How can a binder grip a surface made largely of loops and exposed nonpolar side chains? This site on a bacterial HIT domain-containing protein offers few charges to pair with, so a binder must fit its greasy contours while accommodating the polar backbone between them.

The target's sequence is: MRCVFCAIRDGQLPANVVAEDAQAFAILDINPINDGHTLVIPRTHAETLFDMAEEDVVATVRLARRVADGIRRGLQPDGLNLLQNNGAAAFQTVPHFHVHVIPRWEDDRKGFTWDLVPGSPSRMRAIADRIRAAL

The starting binder is a nanobody: QVQLQESGGGLVQAGGSLRLSCAASGSDFFILIMGWYRQAPGKEREFVAGIFQGGPTKYADSVKGRFTISRDNDTVYLQMNSLKPEDTAVYYCAARVVLAGGEWEGYIYWGQGTQVTVSS

Predicted structure:
Amino acid sequence: MRCVFCAIRDGQLPANVVAEDAQAFAILDINPINDGHTLVIPRTHAETLFDMAEEDVVATVRLARRVADGIRRGLQPDGLNLLQNNGAAAFQTVPHFHVHVIPRWEDDRKGFTWDLVPGSPSRMRAIADRIRAAL
Amino acid sequence: QVQLQESGGGLVQAGGSLRLSCAASGSDFFILIMGWYRQAPGKEREFVAGIFQGGPTKYADSVKGRFTISRDNDTVYLQMNSLKPEDTAVYYCAARVVLAGGEWEGYIYWGQGTQVTVSS
Repeated sequence: MRCVFCAIRDGQLPANVVAEDAQAFAILDINPINDGHTLVIPRTHAETLFDMAEEDVVATVRLARRVADGIRRGLQPDGLNLLQNNGAAAFQTVPHFHVHVIPRWEDDRKGFTWDLVPGSPSRMRAIADRIRAAL
Repeated sequence: QVQLQESGGGLVQAGGSLRLSCAASGSDFFILIMGWYRQAPGKEREFVAGIFQGGPTKYADSVKGRFTISRDNDTVYLQMNSLKPEDTAVYYCAARVVLAGGEWEGYIYWGQGTQVTVSS
């Protein structure tokens, strides 16, 4: 399967590389939510978090933090989202693990809000038990 | 550089089904999104359904629950169920791609279109 992020890693496609190291690289998103929307991408191809070696996850998030610091100082946003999607239900559009770093400004209206519903205490206890049992 | 070939259109009675397919071919391209648009006589071309390489889908409100888009590599399919006369149109395959060795921008390519006619 041809991967756009692997092609960028290999020099087959141009991109705006803002940071990189031996294990990961960071590029501007071609369709940004806000100015400075950056993708931090491990050099090793793995589709989701669940396909990643732990050290590649750590390296990618470490670079994402460095990118976030640069965005904060250079663009001075009011806030910042770190977002990583796994699977179509979470709207993962490219099947290569990547971390979004998204600068946010007050009233930018970018749709990261949800209607909150109070949890059921008994249902939450049952869900917690199931998660702990599967760890 | 990218060529899109549609197939599967035709004449069907209202309530019936059709399955469209579209294969992308060419060299040195990477597909971000594939999808379908349609254009009825005298109307503007409108979005119908799209699918990202990773699997997420989007649908126009007018087709939700009746149409299903799916993808296998560089081939996209549109399963159209419970067809209505209002679905009559030329259906165009579209792909948003990036090209190797070119400028860093997304390009849209179109197929030639396939006619879908739904009789009442």

Residues are numbered sequentially along each chain, not by an antibody scheme. Every structure and outcome here is a computed prediction, untested by experiment.

At the start, the binder's CDR1 loop rests Phe30 on target Arg2, Cys3, Ala7 and Leu13. CDR2 meets the target loop around Phe91 and Thr93, while CDR3 sets Trp104 among nonpolar residues. Each mutant is made from the running best and compared with it.

## Mutant 1

What does D28L/G54V/G102T do? It is predicted to destabilize the complex strongly. Binder Gly54 originally hydrogen-bonds backbone to backbone with target Thr93, whereas Asp28 and Gly102 only graze the target. The mutant cannot be placed reliably. Branched valine may crowd that bond, but the three mutations cannot be separated.

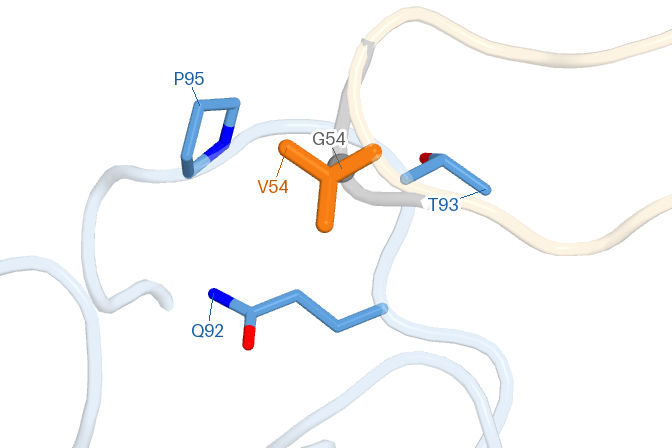
G54V near target Gln92, Thr93 and Pro95, with the old residue gray, the new one orange and the target's residues blue. In every panel, a dashed line is a polar contact in that particular model; only those that persist from model to model count as bonds in the text.

## Mutant 2

How does Q53E/G54A/W104Y fare? Predicted stability is about unchanged, so the starting design stays. Binder Ala54 keeps the bond to target Thr93 and adds packing from Gln92 through Pro95, but binder Glu53 loses glutamine's hydrogen bond to the target's Arg2 backbone. Binder Tyr104 gives up target Val4 and Ile8 while bonding to the Leu28 backbone. Gains and losses may cancel.

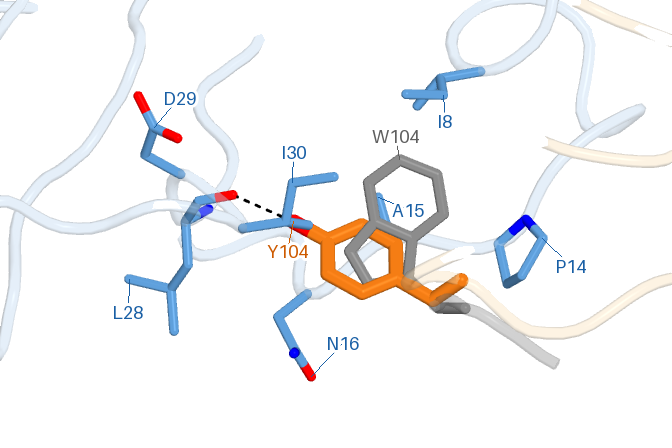
W104Y beside target Ile8, Pro14, Ala15, Leu28 and Ile30.

## Mutant 3

What follows from F29R/P56R/T57I? A large destabilization is predicted, with no dependable binding arrangement. Binder Pro56 had nestled against target Ala88, Phe91, Gln92 and Thr93, binder Phe29 had bonded through its backbone to target Arg2, and binder Thr57 was peripheral. Charged arginine may suit the Phe91 patch poorly, though no mutation is isolated.

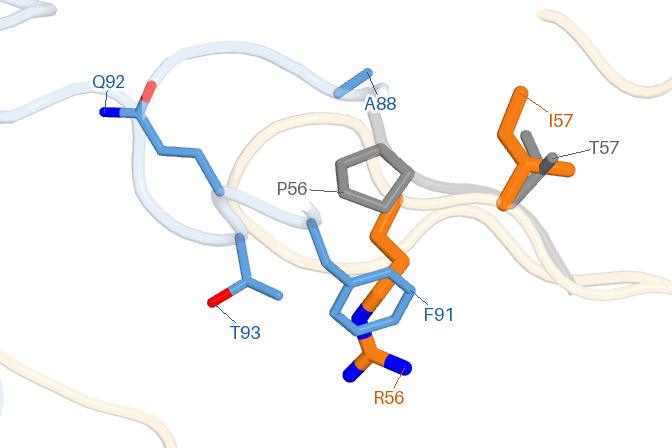
P56R/T57I overlaid on the earlier pose, near target Ala88, Phe91, Gln92 and Thr93.

## Mutant 4

What about G54R alone? It is predicted to destabilize the complex severely. Binder Gly54 lay close enough to bond with the target's Thr93 backbone, and now the binder's position is uncertain. Since alanine was tolerated and the valine-containing mutant was not, there is probably room for little more than a methyl group.

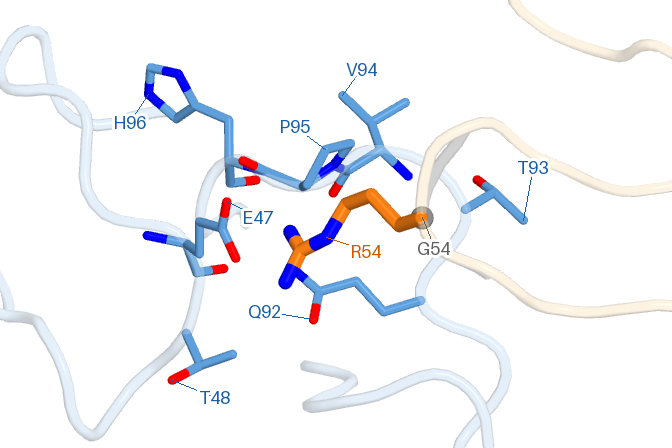
G54R superimposed on the earlier pose, near target Glu47, Thr48 and Gln92 through His96.

## Mutant 5

Where does Q53E/W104Y/E105G/G106L lead? The prediction is a sharply destabilized complex, with no trustworthy new contacts. The first two mutations were tolerated alongside G54A, so suspicion falls on its absence or on binder positions 105 and 106, which had only brushed target Ile30. A relocated glycine could change how CDR3 bends.

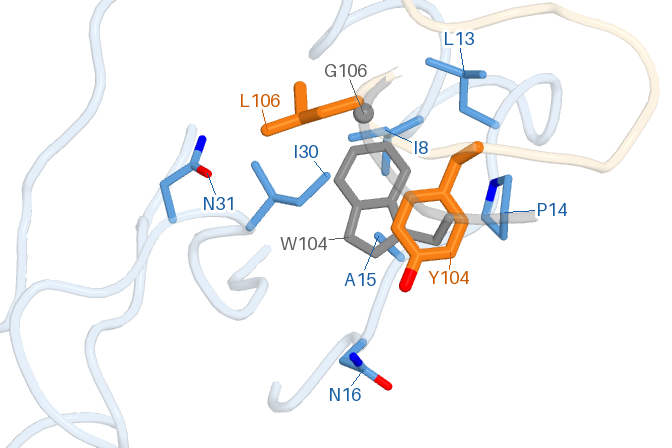
W104Y/G106L on the earlier pose, near target Ile8, Pro14, Ile30 and Asn31.

## Mutant 6

Does V98I make a difference? It leaves predicted stability essentially level and is not kept. Binder Ile98 retains valine's contact with target Leu13 and reaches Ile30, while binder Phe30 picks up target Val4. These added contacts bring no evident benefit.

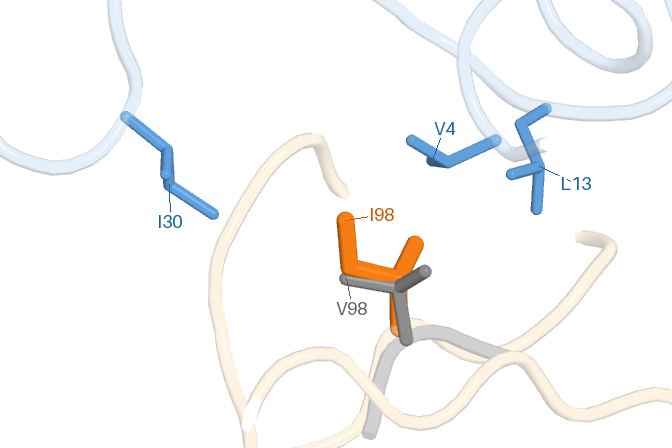
V98I among target Val4, Leu13 and Ile30.

## Mutant 7

What does G106L do by itself? It is predicted to stabilize the complex and joins the running best. Where glycine scarcely reached target Ile30, binder Leu106 packs against it, plausibly shielding nonpolar surface from water. Binder Phe30 and Trp104 also gain target Val4 and Ile27, respectively. This leucine alone therefore cannot explain mutant 5.

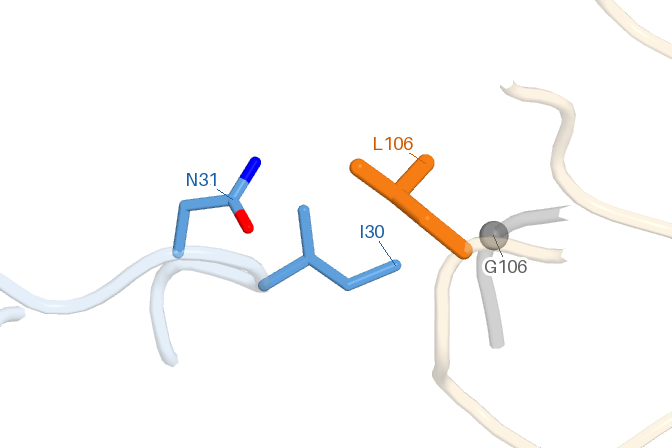
G106L next to target Ile30 and Asn31.

## Mutant 8

How does the complex respond to G55Y? It is predicted to be greatly destabilized, and no clear binding geometry emerges. Binder Gly55 had only skimmed target Ala88 and Gln92. Light contact need not mean spare room: the ring may clash, or the CDR2 turn may need backbone angles that favor glycine.

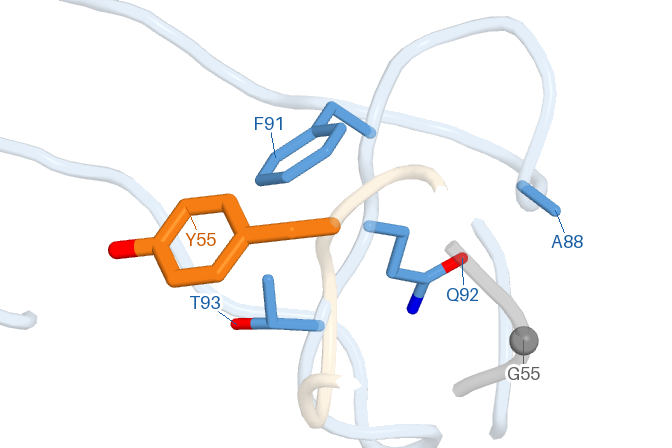
G55Y laid over the earlier pose, beside target Ala88, Phe91, Gln92 and Thr93.

## Mutant 9

What comes of Q53E/G54A/A100L/W104Y? The set is predicted to stabilize the complex, and all four mutations carry forward. Binder Ala54 again fits against target Gln92 through Pro95, and binder Glu53 loses the bond to target Arg2. Binder Leu100 leans on target Gln12, which alanine hardly reached. Binder Tyr104 trades a hydrogen bond to the target's Leu28 backbone for a backbone pairing with Pro14, and adds target Val4 and Leu13.

This design differs from mutant 2 only by binder Leu100 and Leu106, so the gain may reflect the new leucine or the altered CDR3 setting.

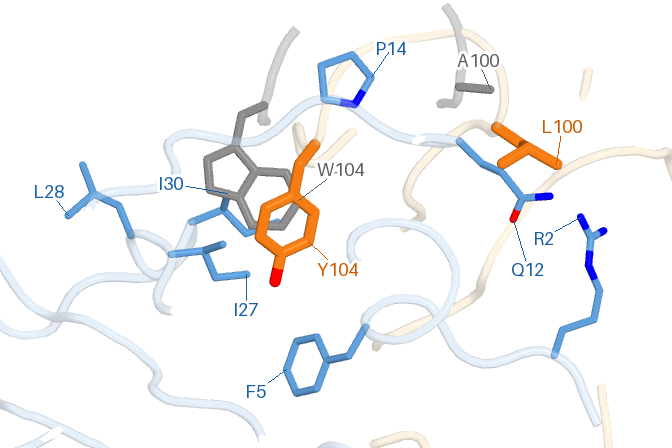
W104Y/A100L with target Gln12, Pro14, Ile27, Leu28 and Ile30.

## Mutant 10

What happens with F52H/G55N/P56T? These mutations are predicted to destabilize the complex heavily, leaving its arrangement unresolved. Binder Phe52 and Pro56 had both covered target Phe91 and Thr93. More polar replacements may match that aromatic patch less well, and losing binder Gly55 could again disturb the turn.

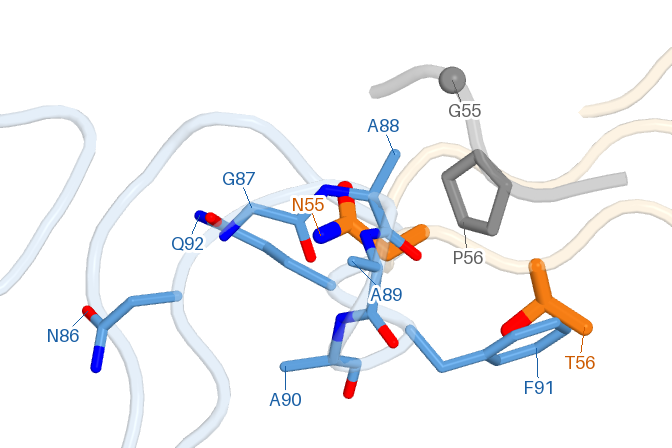
G55N/P56T on the earlier pose, along target Asn86 through Gln92.

## Mutant 11

Does P56A alone shift the balance? It is predicted to be roughly neutral and is not adopted. Binder Ala56 keeps target Phe91 but releases Ala88, Gln92 and Thr93, while binder Glu53 gains a backbone hydrogen bond with target Thr93. The proline ring seems dispensable.

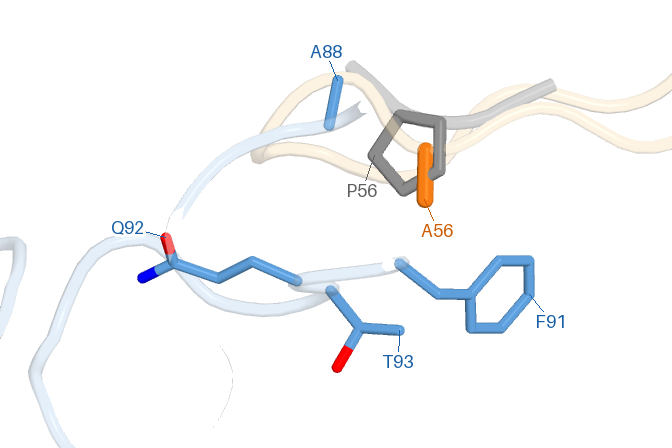
P56A facing target Ala88, Phe91, Gln92 and Thr93.

## Mutant 12

What is the effect of F30Y/F52I/V98T? Strong destabilization is predicted, without a reliable fit. Binder Phe30 had covered target Arg2, Cys3, Val4 and Ala7, and binder Val98 had met target Val4 and Leu13. New hydroxyls could be costly to bury there, while F52I removes a ring from beside target Phe91.

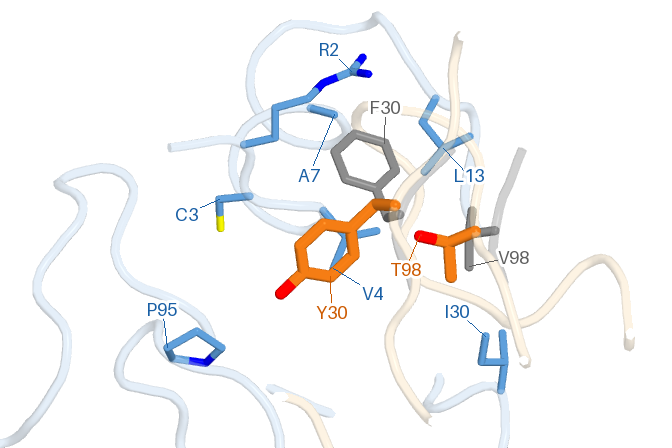
F30Y/V98T overlaid on the earlier pose, near target Cys3, Val4, Ala7 and Leu13.

## Mutant 13

And F30N/F52Y/V98T/G101Y? This too is predicted to destabilize the complex greatly, and its contacts cannot be assigned. The binder's nonpolar packing residues 30, 52 and 98 all gain polar groups, and its Gly101, at the fringe of target Gln12, becomes bulky. Any of these could contribute.

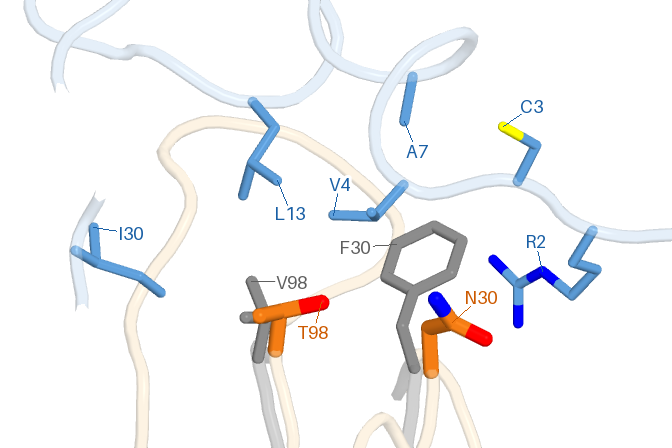
F30N/V98T on the earlier pose, near target Arg2, Val4, Leu13 and Ile30.

## Mutant 14

How does F30M/G55E/V98L compare? The complex is predicted to be far less stable, with no settled orientation. Binder positions 30 and 98, formerly against target Val4, stay nonpolar but change shape. Given mutant 8, replacing binder Gly55 near target Ala88 might be enough to account for the result.

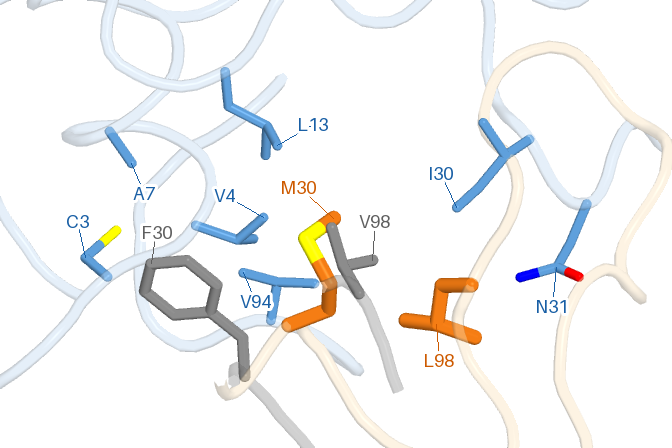
F30M/V98L superimposed on the earlier pose, near target Val4, Ala7, Leu13 and Ile30.

## Mutant 15

What does K58R/E103F/Y104E/E105L bring? It is predicted to destabilize the complex markedly, leaving the new interface undefined. Binder Lys58 had rested on target Phe91, and the binder's two glutamates were marginal. Y104E is the likeliest cause, though unproven, because it replaces a ring with a charge among target Val4, Ile8, Ile27 and Ile30.

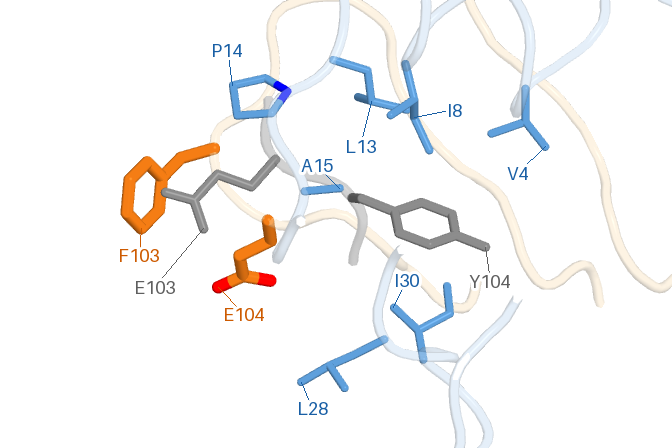
Y104E/E103F on the earlier pose, among target Val4, Ile8, Leu13, Pro14 and Ile30.

## Mutant 16

Does L99F matter? It is predicted to destabilize the complex and is set aside. Either side chain at binder position 99 only grazes target Leu13, so the effect appears indirect. Binder Val98 and Leu100 lose their packing on target Val4 and Gln12, respectively, although binder Gly101 gains a backbone hydrogen bond with that glutamine.

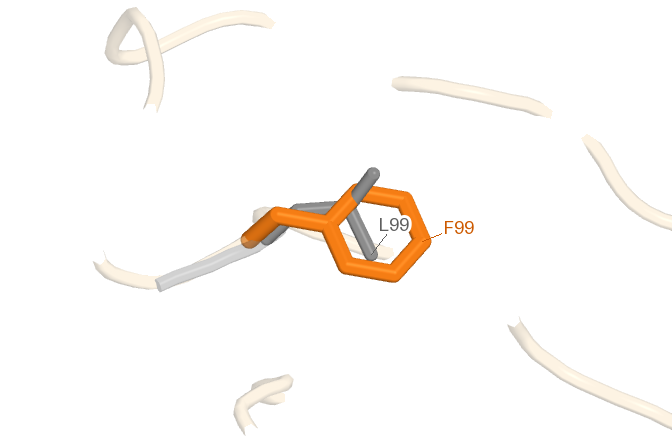
L99F, with no target residue close enough to be drawn.

## Mutant 17

What results from P56A/L99F/E103P? The combination is predicted to stabilize the complex and becomes the running best. Binder Glu53 and Gly101 gain backbone bonds with target Thr93 and Gln12, respectively. Binder Ala56 keeps only target Phe91, and binder Val98 loses target Val4, but this time binder Leu100 holds its contact.

Alone, P56A was neutral and L99F unfavorable. Binder Phe99 and Pro103 hardly meet the target, so their contacts do not explain the gain. Proline may stiffen CDR3 helpfully, but it is never tested separately.

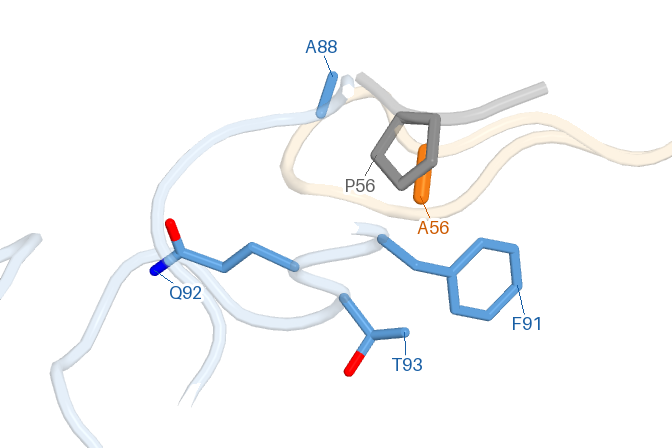
P56A alongside target Ala88, Phe91, Gln92 and Thr93.

## Mutant 18

How does G101A/G102R/Y104V/L106F turn out? It is predicted to destabilize the complex severely, and no credible placement is found. Valine probably cannot fill the space binder Tyr104 occupied. The other mutations could disturb binder Gly101's bond to target Gln12, the bend at neighboring Gly102, or binder Leu106's fit against target Ile30.

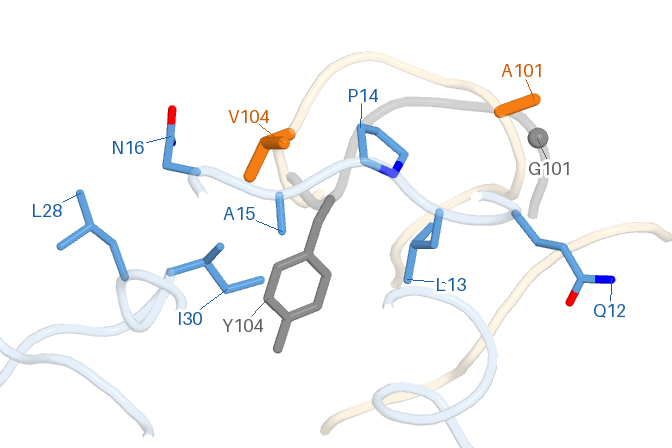
Y104V/G101A overlaid on the earlier pose, near target Gln12, Pro14, Ala15 and Ile30.

## The resulting design

Mutant 17 is the overall best, with a complex predicted to be far more stable than the starting one. It carries Q53E/G54A/P56A/L99F/A100L/E103P/W104Y/G106L, and its interface is modelled with confidence.

Its sequence is: QVQLQESGGGLVQAGGSLRLSCAASGSDFFILIMGWYRQAPGKEREFVAGIFEAGATKYADSVKGRFTISRDNDTVYLQMNSLKPEDTAVYYCAARVVFLGGPYELYIYWGQGTQVTVSS

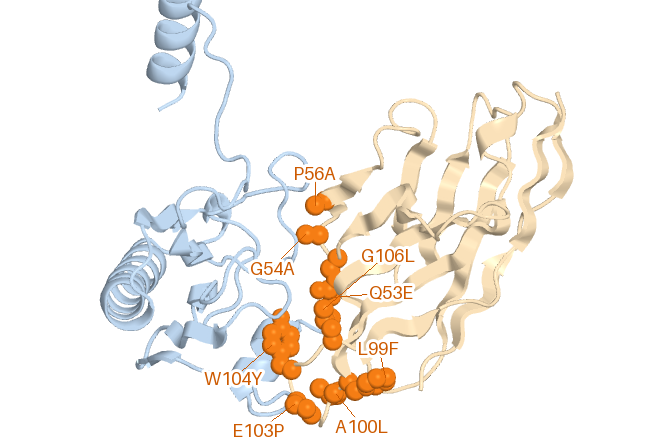
The final complex, with the target pale blue, the binder pale orange and side chains that differ from the start as orange spheres.

Against this target, the predictions favor nonpolar packing supported by backbone hydrogen bonds. In CDR3, that means an aromatic residue at binder position 104 among target Val4, Ile8, Ile27 and Ile30, an aliphatic one at 98 against target Leu13, and leucine at 106 over target Ile30, the only mutation predicted to help alone. Binder Leu100 and Pro103 are favored within combinations. Phenylalanines at binder positions 30 and 52 appear worth keeping, although they were only replaced alongside other residues.

In CDR2, the predictions favor small residues that let the backbone approach target Thr93: alanine or glycine at 54, glycine at 55, and alanine or proline at 56. They argue against bulk at 54 or 55 and, less directly, against a small or charged residue at 104 or polar replacements at 30, 52 and 98.